# Fitting a nanobody to a sigma-70 region 2 domain

How does a binder grip a surface where greasy side chains lie among charged ones? This site, on an RNA polymerase sigma-70 region 2 domain-containing protein from Actinomycetes, mixes tryptophan and small hydrophobic residues with arginines, acids and exposed backbone. A partner must cover the nonpolar parts without stranding the polar groups.

The target sequence is: MRGKDPGRLSARSNPTLKDRPMLMALAFRMVGSTHDAEDVVQETYARWYAMSPSARAGIKSATAWLVRVAGRICLDHLGSARVRREKYTGEWLP

The starting nanobody is: QVQLVESGGGLVQAGGTLKLSCAASGSIYNILAMAWYRQAPGKQRELVASINILDDTNYADSVKGRFTISKDNAENTLYLRMNSLKPEDTAVYYCKAEVYGRGGSYDYWGQGTQVTVSS

Predicted starting complex, target first:
């Protein structure tokens, strides 16, 4: 997990730690465990910061991206592999 | 580990249309974004169009209004429909995927497909 920099935050440029409480709430509702929700949120941000600057710049809404990815990761945590994988093995992340 | 296979290139007269395909396989689950690049002889490889998981698209100014990037998630295939082709569009076209993995993200490239536009 990376630290916060409030002076550089914008919805267009980079996600901020301000999105983290909302992502935690979403993940907890889906996975039912604080520990698992923290792992989901950590991986979501890890994927964001792993992207190249050009790919990140192409994202119109960082918050929407974070929600989509967190939701996908939650489904991975929840699923029996059979049920959850039917759609996801045939597609990119949400 | 992702494999990308392009197809659909060929020779076409100016004003013509081509549709390129890029079939993706392997660890496609971790793809963060896909793009088409092209490289003409003696020039650097340049971005043509990109698409992300939210279907946000971006185009080089030189192709806006003429080219359309799209994807078919069920078939794991990226497309580039190229209309109103010009001789200056002649290049090898490459499919690229940016893939999340251990230690960051990684670029995977196809072998390319030749597009030749004659006047």
């Amino acid at each position: 997990m990376r630290g916060k920099d409030p002076g550089r935050l914008s919805a267009r440029s980079n996600p901020t730690l301000k999105d983290r409480p909302m992502l935690m709430a979403l993940a907890f509702r889906m996975v039912g465990s604080t520990h698992d929700a923290e792992d989901v949120v950590q991986e979501t941000y890890a994927r964001w910061y792993a992207m190249s600057p050009s790919a990140r710049a192409g994202i119109k809404s960082a918050t929407a991206w974070l929600v989509r990815v967190a939701g996908r990761i939650c489904l991975d945590h929840l699923g029996s592999a059979r049920v959850r994988r039917e759609k996801y093995t045939g597609e990119w992340l949400p | 580990q992702v494999q990308l296979v392009e197809s659909g290139g060929g020779l076409v007269q100016a004003g013509g249309t081509l549709k390129l395909s890029c079939a993706a396989s392997g660890s496609i689950y971790n793809i963060l974004a896909m793009a088409w690049y092209r490289q003409a002889p003696g020039k650097q490889r340049e971005l043509v169009a990109s698409i992300n998981i939210l279907d946000d698209t971006n185009y080089a100014d030189s192709v806006k209004g003429r080219f359309t990037i799209s994807k078919d998630n069920a078939e794991n295939t990226l497309y580039l429909r190229m209309n109103s082709l010009k001789p200056e569009d002649t290049a090898v076209y490459y499919c690229k995927a940016e893939v999340y993995g251990r230690g960051g993200s990684y670029d995977y490239w196809g072998q390319g497909t030749q597009v030749t536009v004659s006047s």

Numbering runs sequentially along each chain rather than following an antibody scheme. All structures and binding effects here are model predictions, and experiments might show otherwise. Each variant is built on the baseline, the best design so far, and its replacements are kept only if it outperforms that baseline.

## Tyr29Phe + Asn30Gly + Ile53Leu

What comes of trimming two CDR1 side chains and reshaping one in CDR2? Predicted affinity is lower. Binder Tyr29 lay against target Arg72, whereas phenylalanine finds no lasting partner. Gly30 cannot make the asparagine's hydrogen bond to target Arg47. Leu53 keeps the contacts with target Trp65 and Arg68, so the CDR1 losses are the likelier cause, though neither is tested alone.

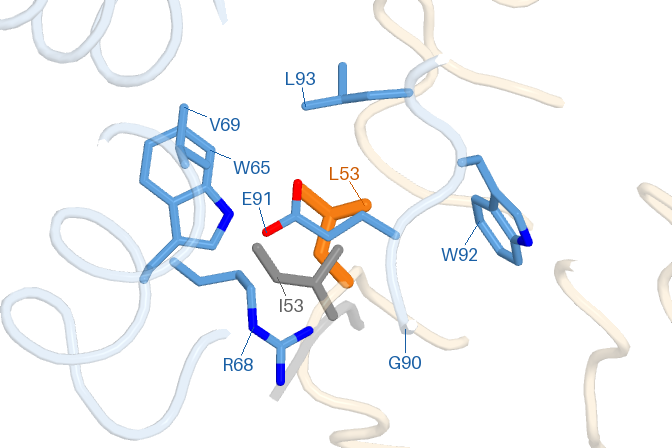
Ile53Leu is shown near target Trp65, Arg68 and Val69, with the old side chain gray, the new one orange and target residues blue. These views use one predicted model apiece and draw its polar contacts as dashes; a bond that most other predictions lack is treated as absent in the text.

## Asp56Leu

How does leucine compare with aspartate in CDR2? It is far inferior by the score, and no reliable pose emerges. Binder Asp56 rested against target Lys60 and hydrogen-bonded to its backbone. A hydrocarbon side chain cannot make such a bond, which may explain the loss.

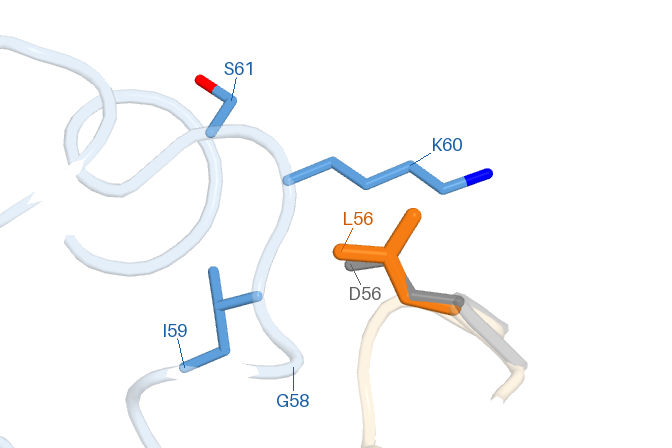
Asp56Leu is overlaid on the earlier pose, beside target Ile59, Lys60 and Ser61.

## Leu32Gln + Ile53Leu

What if an amide in CDR1 accompanies leucine in CDR2? The calculation disfavors the pair. Binder Leu32 packed against target Met51, but glutamine only grazes it, and Leu53 now merely brushes target Trp65 and Arg68. Binder Glu98 and Ser105 also lose their packing. Since Leu53 kept its contacts previously, the polar glutamine may be loosening a hydrophobic patch.

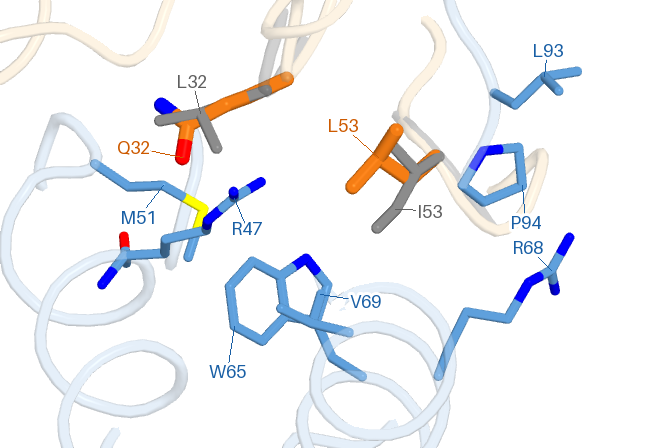
Leu32Gln and Ile53Leu are shown with target Arg47, Met51, Trp65 and Arg68.

## Asp56Thr

How does a small polar residue fare at binder position 56? Predicted affinity is much lower, and the complex cannot be placed with confidence. Threonine can form hydrogen bonds, but it lacks aspartate's charge and shape. Taken with the leucine result, this suggests that the target loop around Lys60 suits the carboxylate specifically.

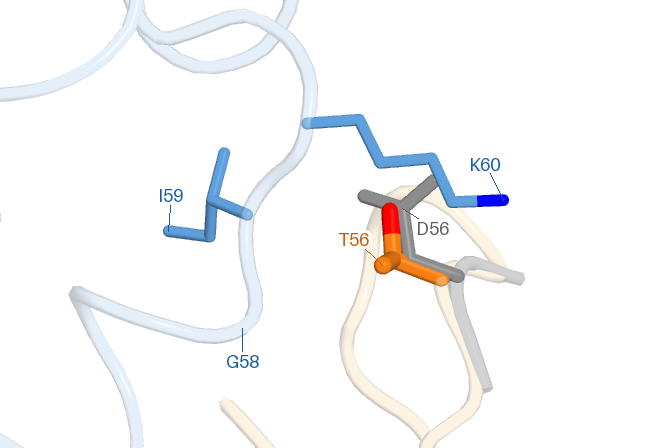
Asp56Thr is laid onto the earlier pose, near target Gly58, Ile59 and Lys60.

## Leu54Met

What happens when a branched CDR2 side chain becomes a linear one? The variant is superior by the score and becomes the baseline. Binder Met54 touches the same target residues as leucine: Ala64, Trp65 and Arg68. Meanwhile binder Tyr29 and Ser105 lose their packing, so the contacts do not explain the gain. Flexible methionine may simply fit this helical surface more comfortably.

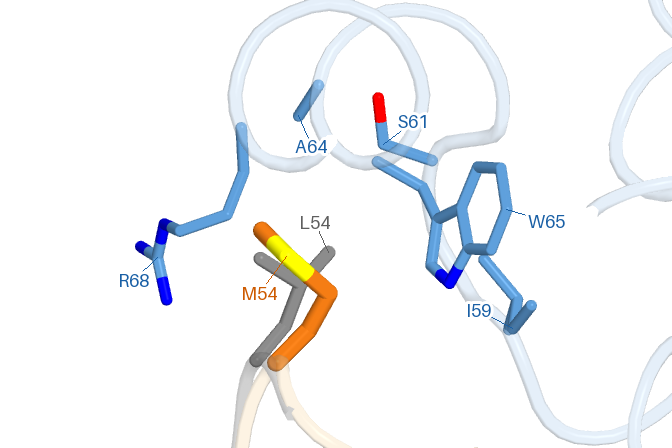
Leu54Met is shown against target Ala64, Trp65 and Arg68.

## Asn30Trp + Ile53Phe + Ser105Arg

What does a larger residue in each CDR do? The calculation strongly disfavors this variant and finds no dependable pose. Binder Asn30 had hydrogen-bonded to target Arg47, Ile53 had engaged target Trp65 and Arg68, and Ser105 had bonded to the backbone of target Ala50. Crowding is conceivable, but no single replacement can be blamed.

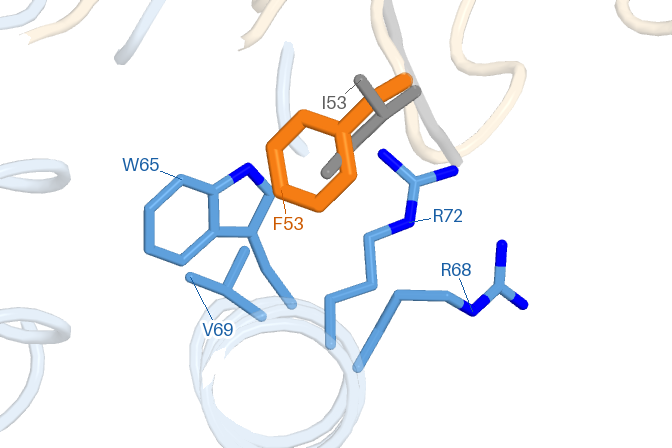
Ile53Phe is overlaid on the earlier pose, among target Trp65, Arg68, Val69 and Arg72.

## Leu32Glu + Gly104Ala

How does an acid in CDR1 combine with an extra methyl in CDR3? Predicted affinity is far lower, with no trustworthy pose. Binder Leu32 lay on target Met51, while Gly104 scarcely reached target Ala50. Burying a charge is probably costly, in keeping with the glutamine variant, although alanine could also restrict the CDR3 backbone.

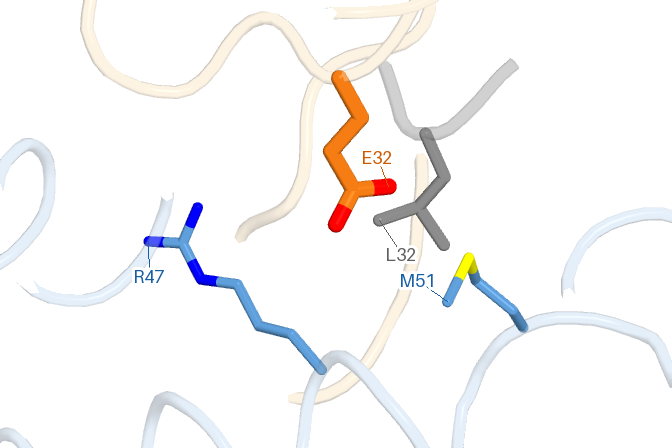
Leu32Glu is shown with target Arg47 and Met51.

## Asn30Trp + Asn58Trp + Ser105Arg

What about tryptophans in CDR1 and CDR2, with arginine in CDR3? The calculation favors this set, which becomes the baseline. Binder Asn30 offered a hydrogen bond to target Arg47. Trp30 instead spreads across target Arg47, Val69, Arg72 and Ile73 and hydrogen-bonds to Asp76. Its indole suits such mixed surroundings, offering a broad nonpolar face and an NH donor.

Binder Arg105 keeps the bond to target Ala50's backbone and adds packing on Ala50, Met51 and Ser52. Binder position 58 has no stable contact before or after. The pose shifts, costing binder Tyr100 its contacts with target Glu43 and binder Glu98 its packing on target Ser52. The credit belongs to the set as a whole.

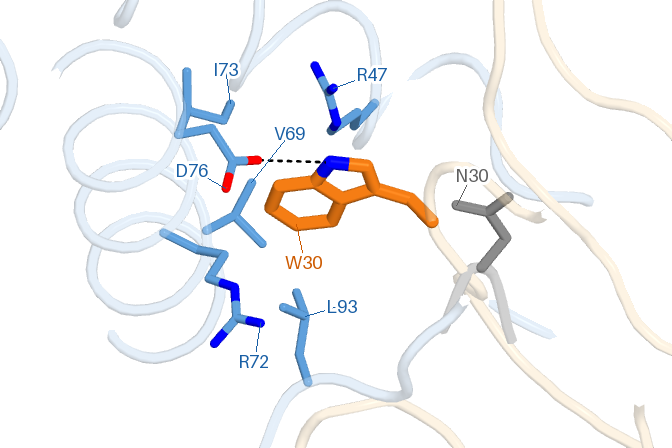
Asn30Trp is shown among target Arg47, Val69, Arg72, Ile73 and Asp76.

## Tyr29Ser + Ile53Phe

What follows from removing a ring in CDR1 and adding one in CDR2? Predicted affinity is higher, and both replacements are carried forward. Binder Tyr29 had no persistent contact, whereas Ser29 makes a backbone hydrogen bond to target Arg72. Binder Ile53 packed on target Trp65 and Leu93 and bonded through its backbone to Arg68. Phe53 instead packs on target Trp65, Arg68 and Val69, a largely nonpolar surface that plausibly suits a flat ring.

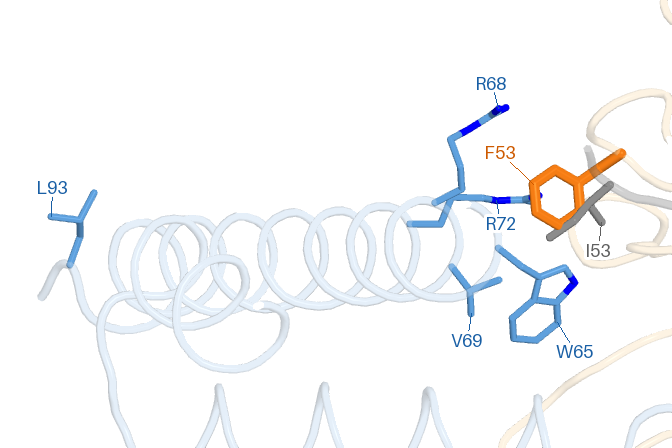
Ile53Phe is shown with target Trp65, Arg68, Val69 and Leu93.

## Trp30Asn + Phe53Ile + Arg105Ser

What happens when these three CDR positions return to their starting residues? The variant is far inferior by the score. The pose shifts and their original contacts reappear, but binder Trp30's broad coverage and bond to target Asp76 are gone, as is Phe53's packing on target Val69.

Trp30, Phe53 and Arg105 were strongly disfavored together when the binder still had Tyr29 and Asn58. Their value evidently depends on one or both of those other positions.

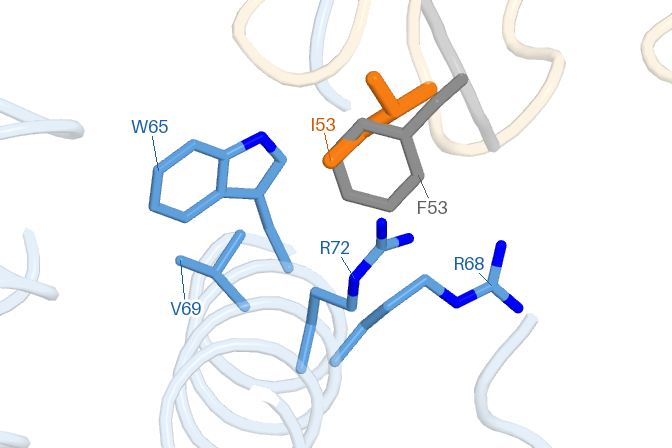
Phe53Ile is shown beside target Trp65, Arg68, Val69 and Arg72.

## Leu32Phe

How does an aromatic ring compare with leucine in CDR1? Predicted affinity is lower. Binder Leu32 now packs on target Trp65. Phenylalanine reaches target Arg47 and Val69 as well, but binder Tyr100 loses its contact with target Met51. The larger ring may disturb its neighbors, so touching more residues need not mean a better fit.

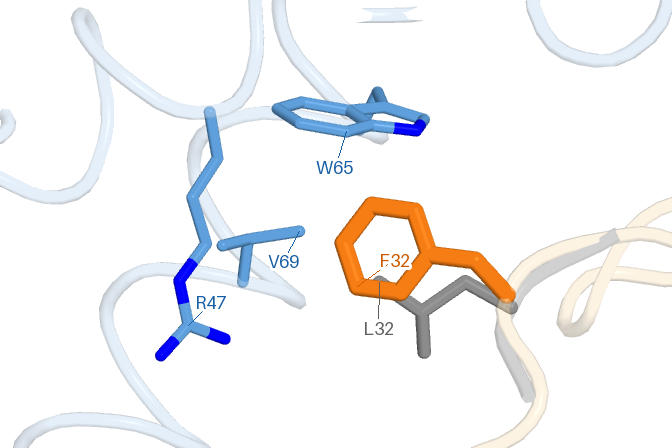
Leu32Phe is shown near target Arg47, Trp65 and Val69, with the old binder laid onto the new pose.

## Arg105Gln

What does a neutral amide do in place of this CDR3 arginine? It is strongly disfavored by the calculation. Binder Arg105 bonded to target Ala50's backbone and packed on Ser52, while glutamine rests on target Arg47 instead. The pose shifts, and binder Trp30 loses target Ile73 and Asp76. Arginine's reach and hydrogen bonding appear to help position the whole nanobody.

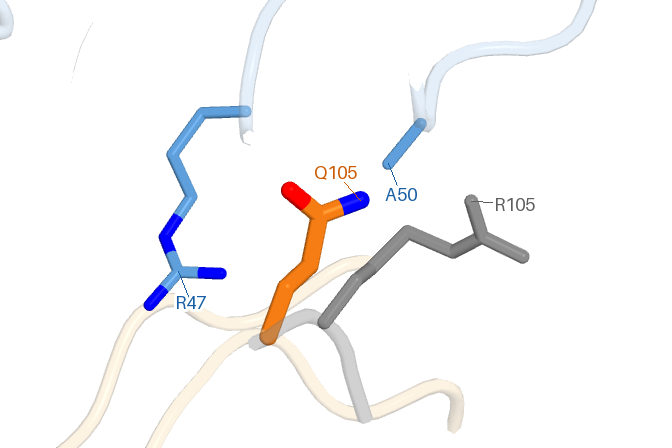
Arg105Gln is shown with target Arg47 and Ala50, the old binder overlaid on the new pose.

## Asn52Arg

How does a long, positive side chain fare at this CDR2 position? Predicted affinity is much lower, and no convincing pose is found. Binder Asn52 only skimmed target Ile59 and Trp65. Arginine may be too large or too charged for that space, so a light contact does not guarantee spare room.

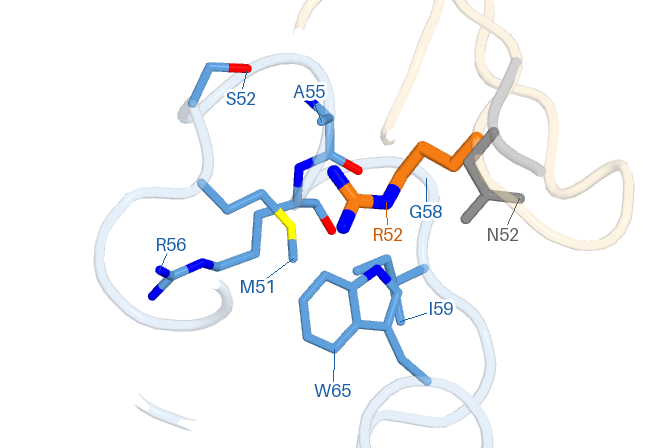
Asn52Arg is laid onto the earlier pose, near target Met51, Ile59 and Trp65.

## Met54Trp

What if this CDR2 methionine becomes an indole? The variant is far inferior by the score and has no well-defined pose. Binder Met54 nestled against target Ala64, Trp65 and Arg68. Leucine was also accommodated there, so tryptophan's rigid bulk is the likely obstacle.

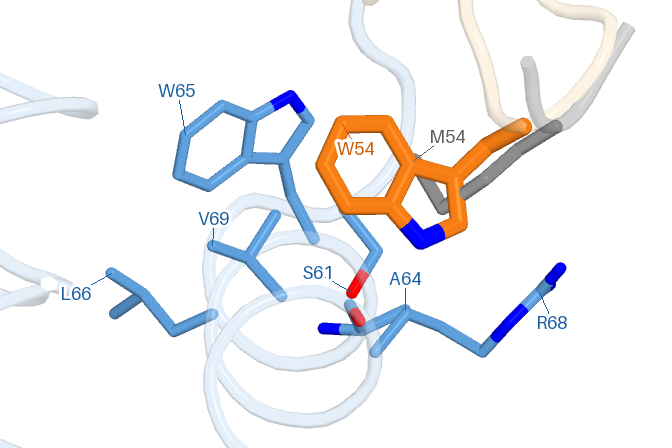
Met54Trp is overlaid on the earlier pose, beside target Ala64, Trp65 and Arg68.

## Trp30Asn + Trp58Asn

What happens when the added CDR1 and CDR2 tryptophans revert? The calculation disfavors the change. Binder Asn30 hardly reaches target Arg47 and loses Trp30's other contacts, while Asn58 packs on target Ala57 just as Trp58 did. In the shifted pose, binder Ser29 loses its bond to target Arg72, and binder Leu32 moves from target Trp65 to Arg47, Ala50 and Met51. The contacts point toward position 30, without isolating it.

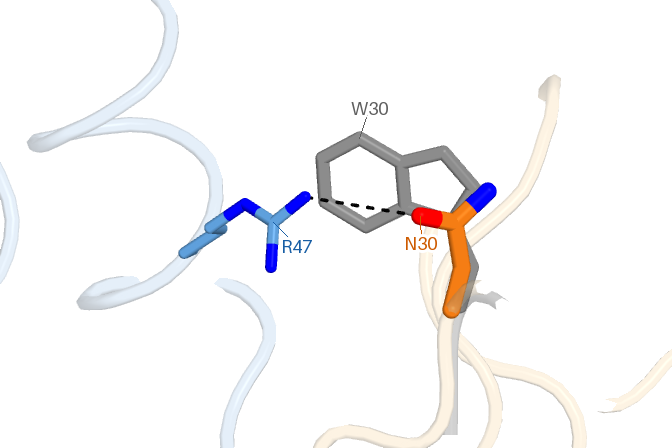
Trp30Asn is shown by target Arg47, with the old binder laid onto the new pose.

## Phe53Tyr

What difference does one hydroxyl make in CDR2? Predicted affinity is far lower. Binder Tyr53 keeps target Val69 and gains a hydrogen bond to Arg72, but gives up phenylalanine's packing on Trp65 and Arg68. Binder Leu32 also leaves target Trp65. Satisfying the hydroxyl seems to draw the ring away from more valuable nonpolar contacts.

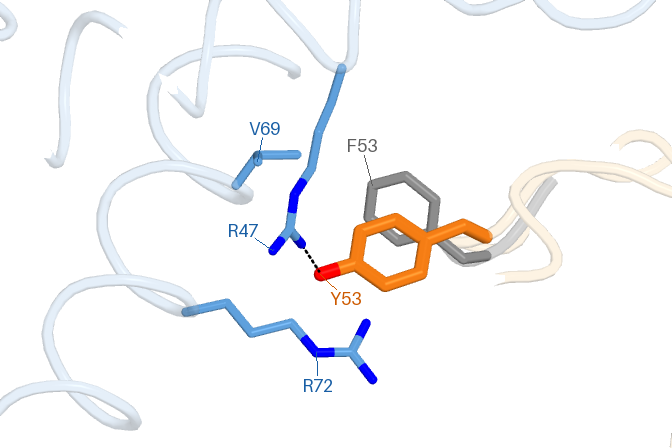
Phe53Tyr is shown with target Arg47, Val69 and Arg72, the old binder overlaid on the new pose.

## Phe53Glu + Gly101Glu + Arg105His

How do acids in CDR2 and CDR3 combine with a CDR3 histidine? The variant is far inferior by the score. Binder Glu53 forms a salt bridge with target Arg72 but abandons the ring's packing. Glu101 finds no steady partner, where glycine had grazed target Arg47. His105 touches target Ala50 without arginine's hydrogen bond, and binder Trp30 loses target Val69 and Asp76. The salt bridge apparently cannot repay these combined losses.

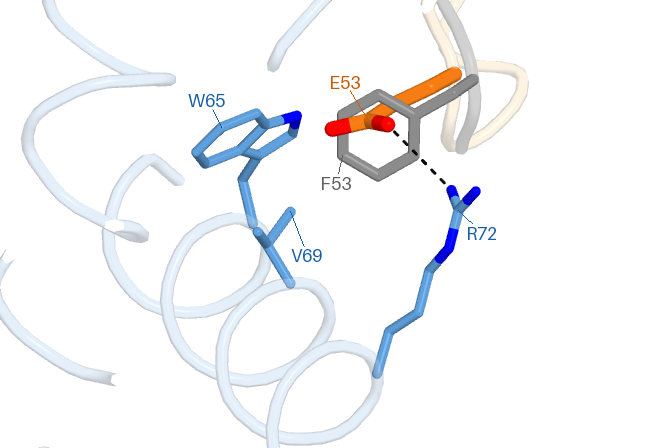
Phe53Glu is shown near target Trp65, Val69 and Arg72, with the old binder laid onto the new pose.

## Gly101Asp

What does a lone acid do at this CDR3 position? Predicted affinity is essentially unchanged, and the baseline keeps glycine. Like glycine, binder Asp101 only brushes target Arg47. Opposite charges seem to offer little when they lie nearby without pairing.

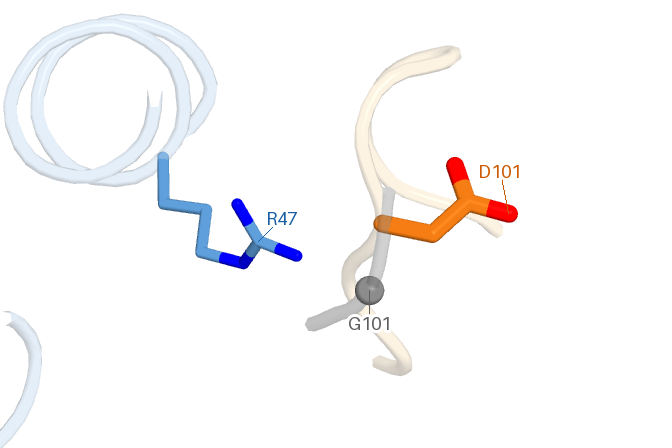
Gly101Asp is shown beside target Arg47.

## What this target wants from a binder

The best design carries Tyr29Ser + Asn30Trp + Ile53Phe + Leu54Met + Asn58Trp + Ser105Arg. It is far superior to the start by the score, and its interface is predicted with confidence.

Its sequence is: QVQLVESGGGLVQAGGTLKLSCAASGSISWILAMAWYRQAPGKQRELVASINFMDDTWYADSVKGRFTISKDNAENTLYLRMNSLKPEDTAVYYCKAEVYGRGGRYDYWGQGTQVTVSS

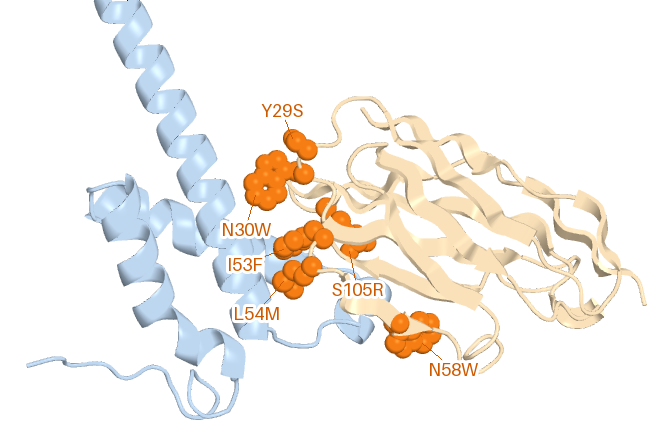
The whole final complex is shown with the target pale blue, the binder pale orange and side chains that differ from the start as orange spheres.

The predictions favor a fitted hydrophobic cluster around target Trp65: medium-sized leucine at binder position 32, an unsubstituted phenyl ring at 53 and flexible methionine at 54. Alongside it, they favor binder Trp30, which spans target Arg47, Val69, Arg72 and Ile73 and bonds to Asp76.

They also favor polar anchors on the target backbone, with binder Asp56 at target Lys60 and binder Arg105 at target Ala50. Other modelled contacts join binder Ser29 to target Arg72, Glu98 to target Ser52, Tyr100 to target Arg47 and Met51, and Arg102 to target Glu43. Binder Tyr37, Leu47 and Ser50 surround target Ser54, and binder Trp58 rests on target Ala57, but their individual worth is untested.

The calculations argue against extra bulk at binder positions 32 and 54, arginine at 52, and giving up Asp56 or Arg105. Variants with polar groups at 32 or 53 are also disfavored, even when they gain a hydrogen bond or salt bridge at the expense of packing.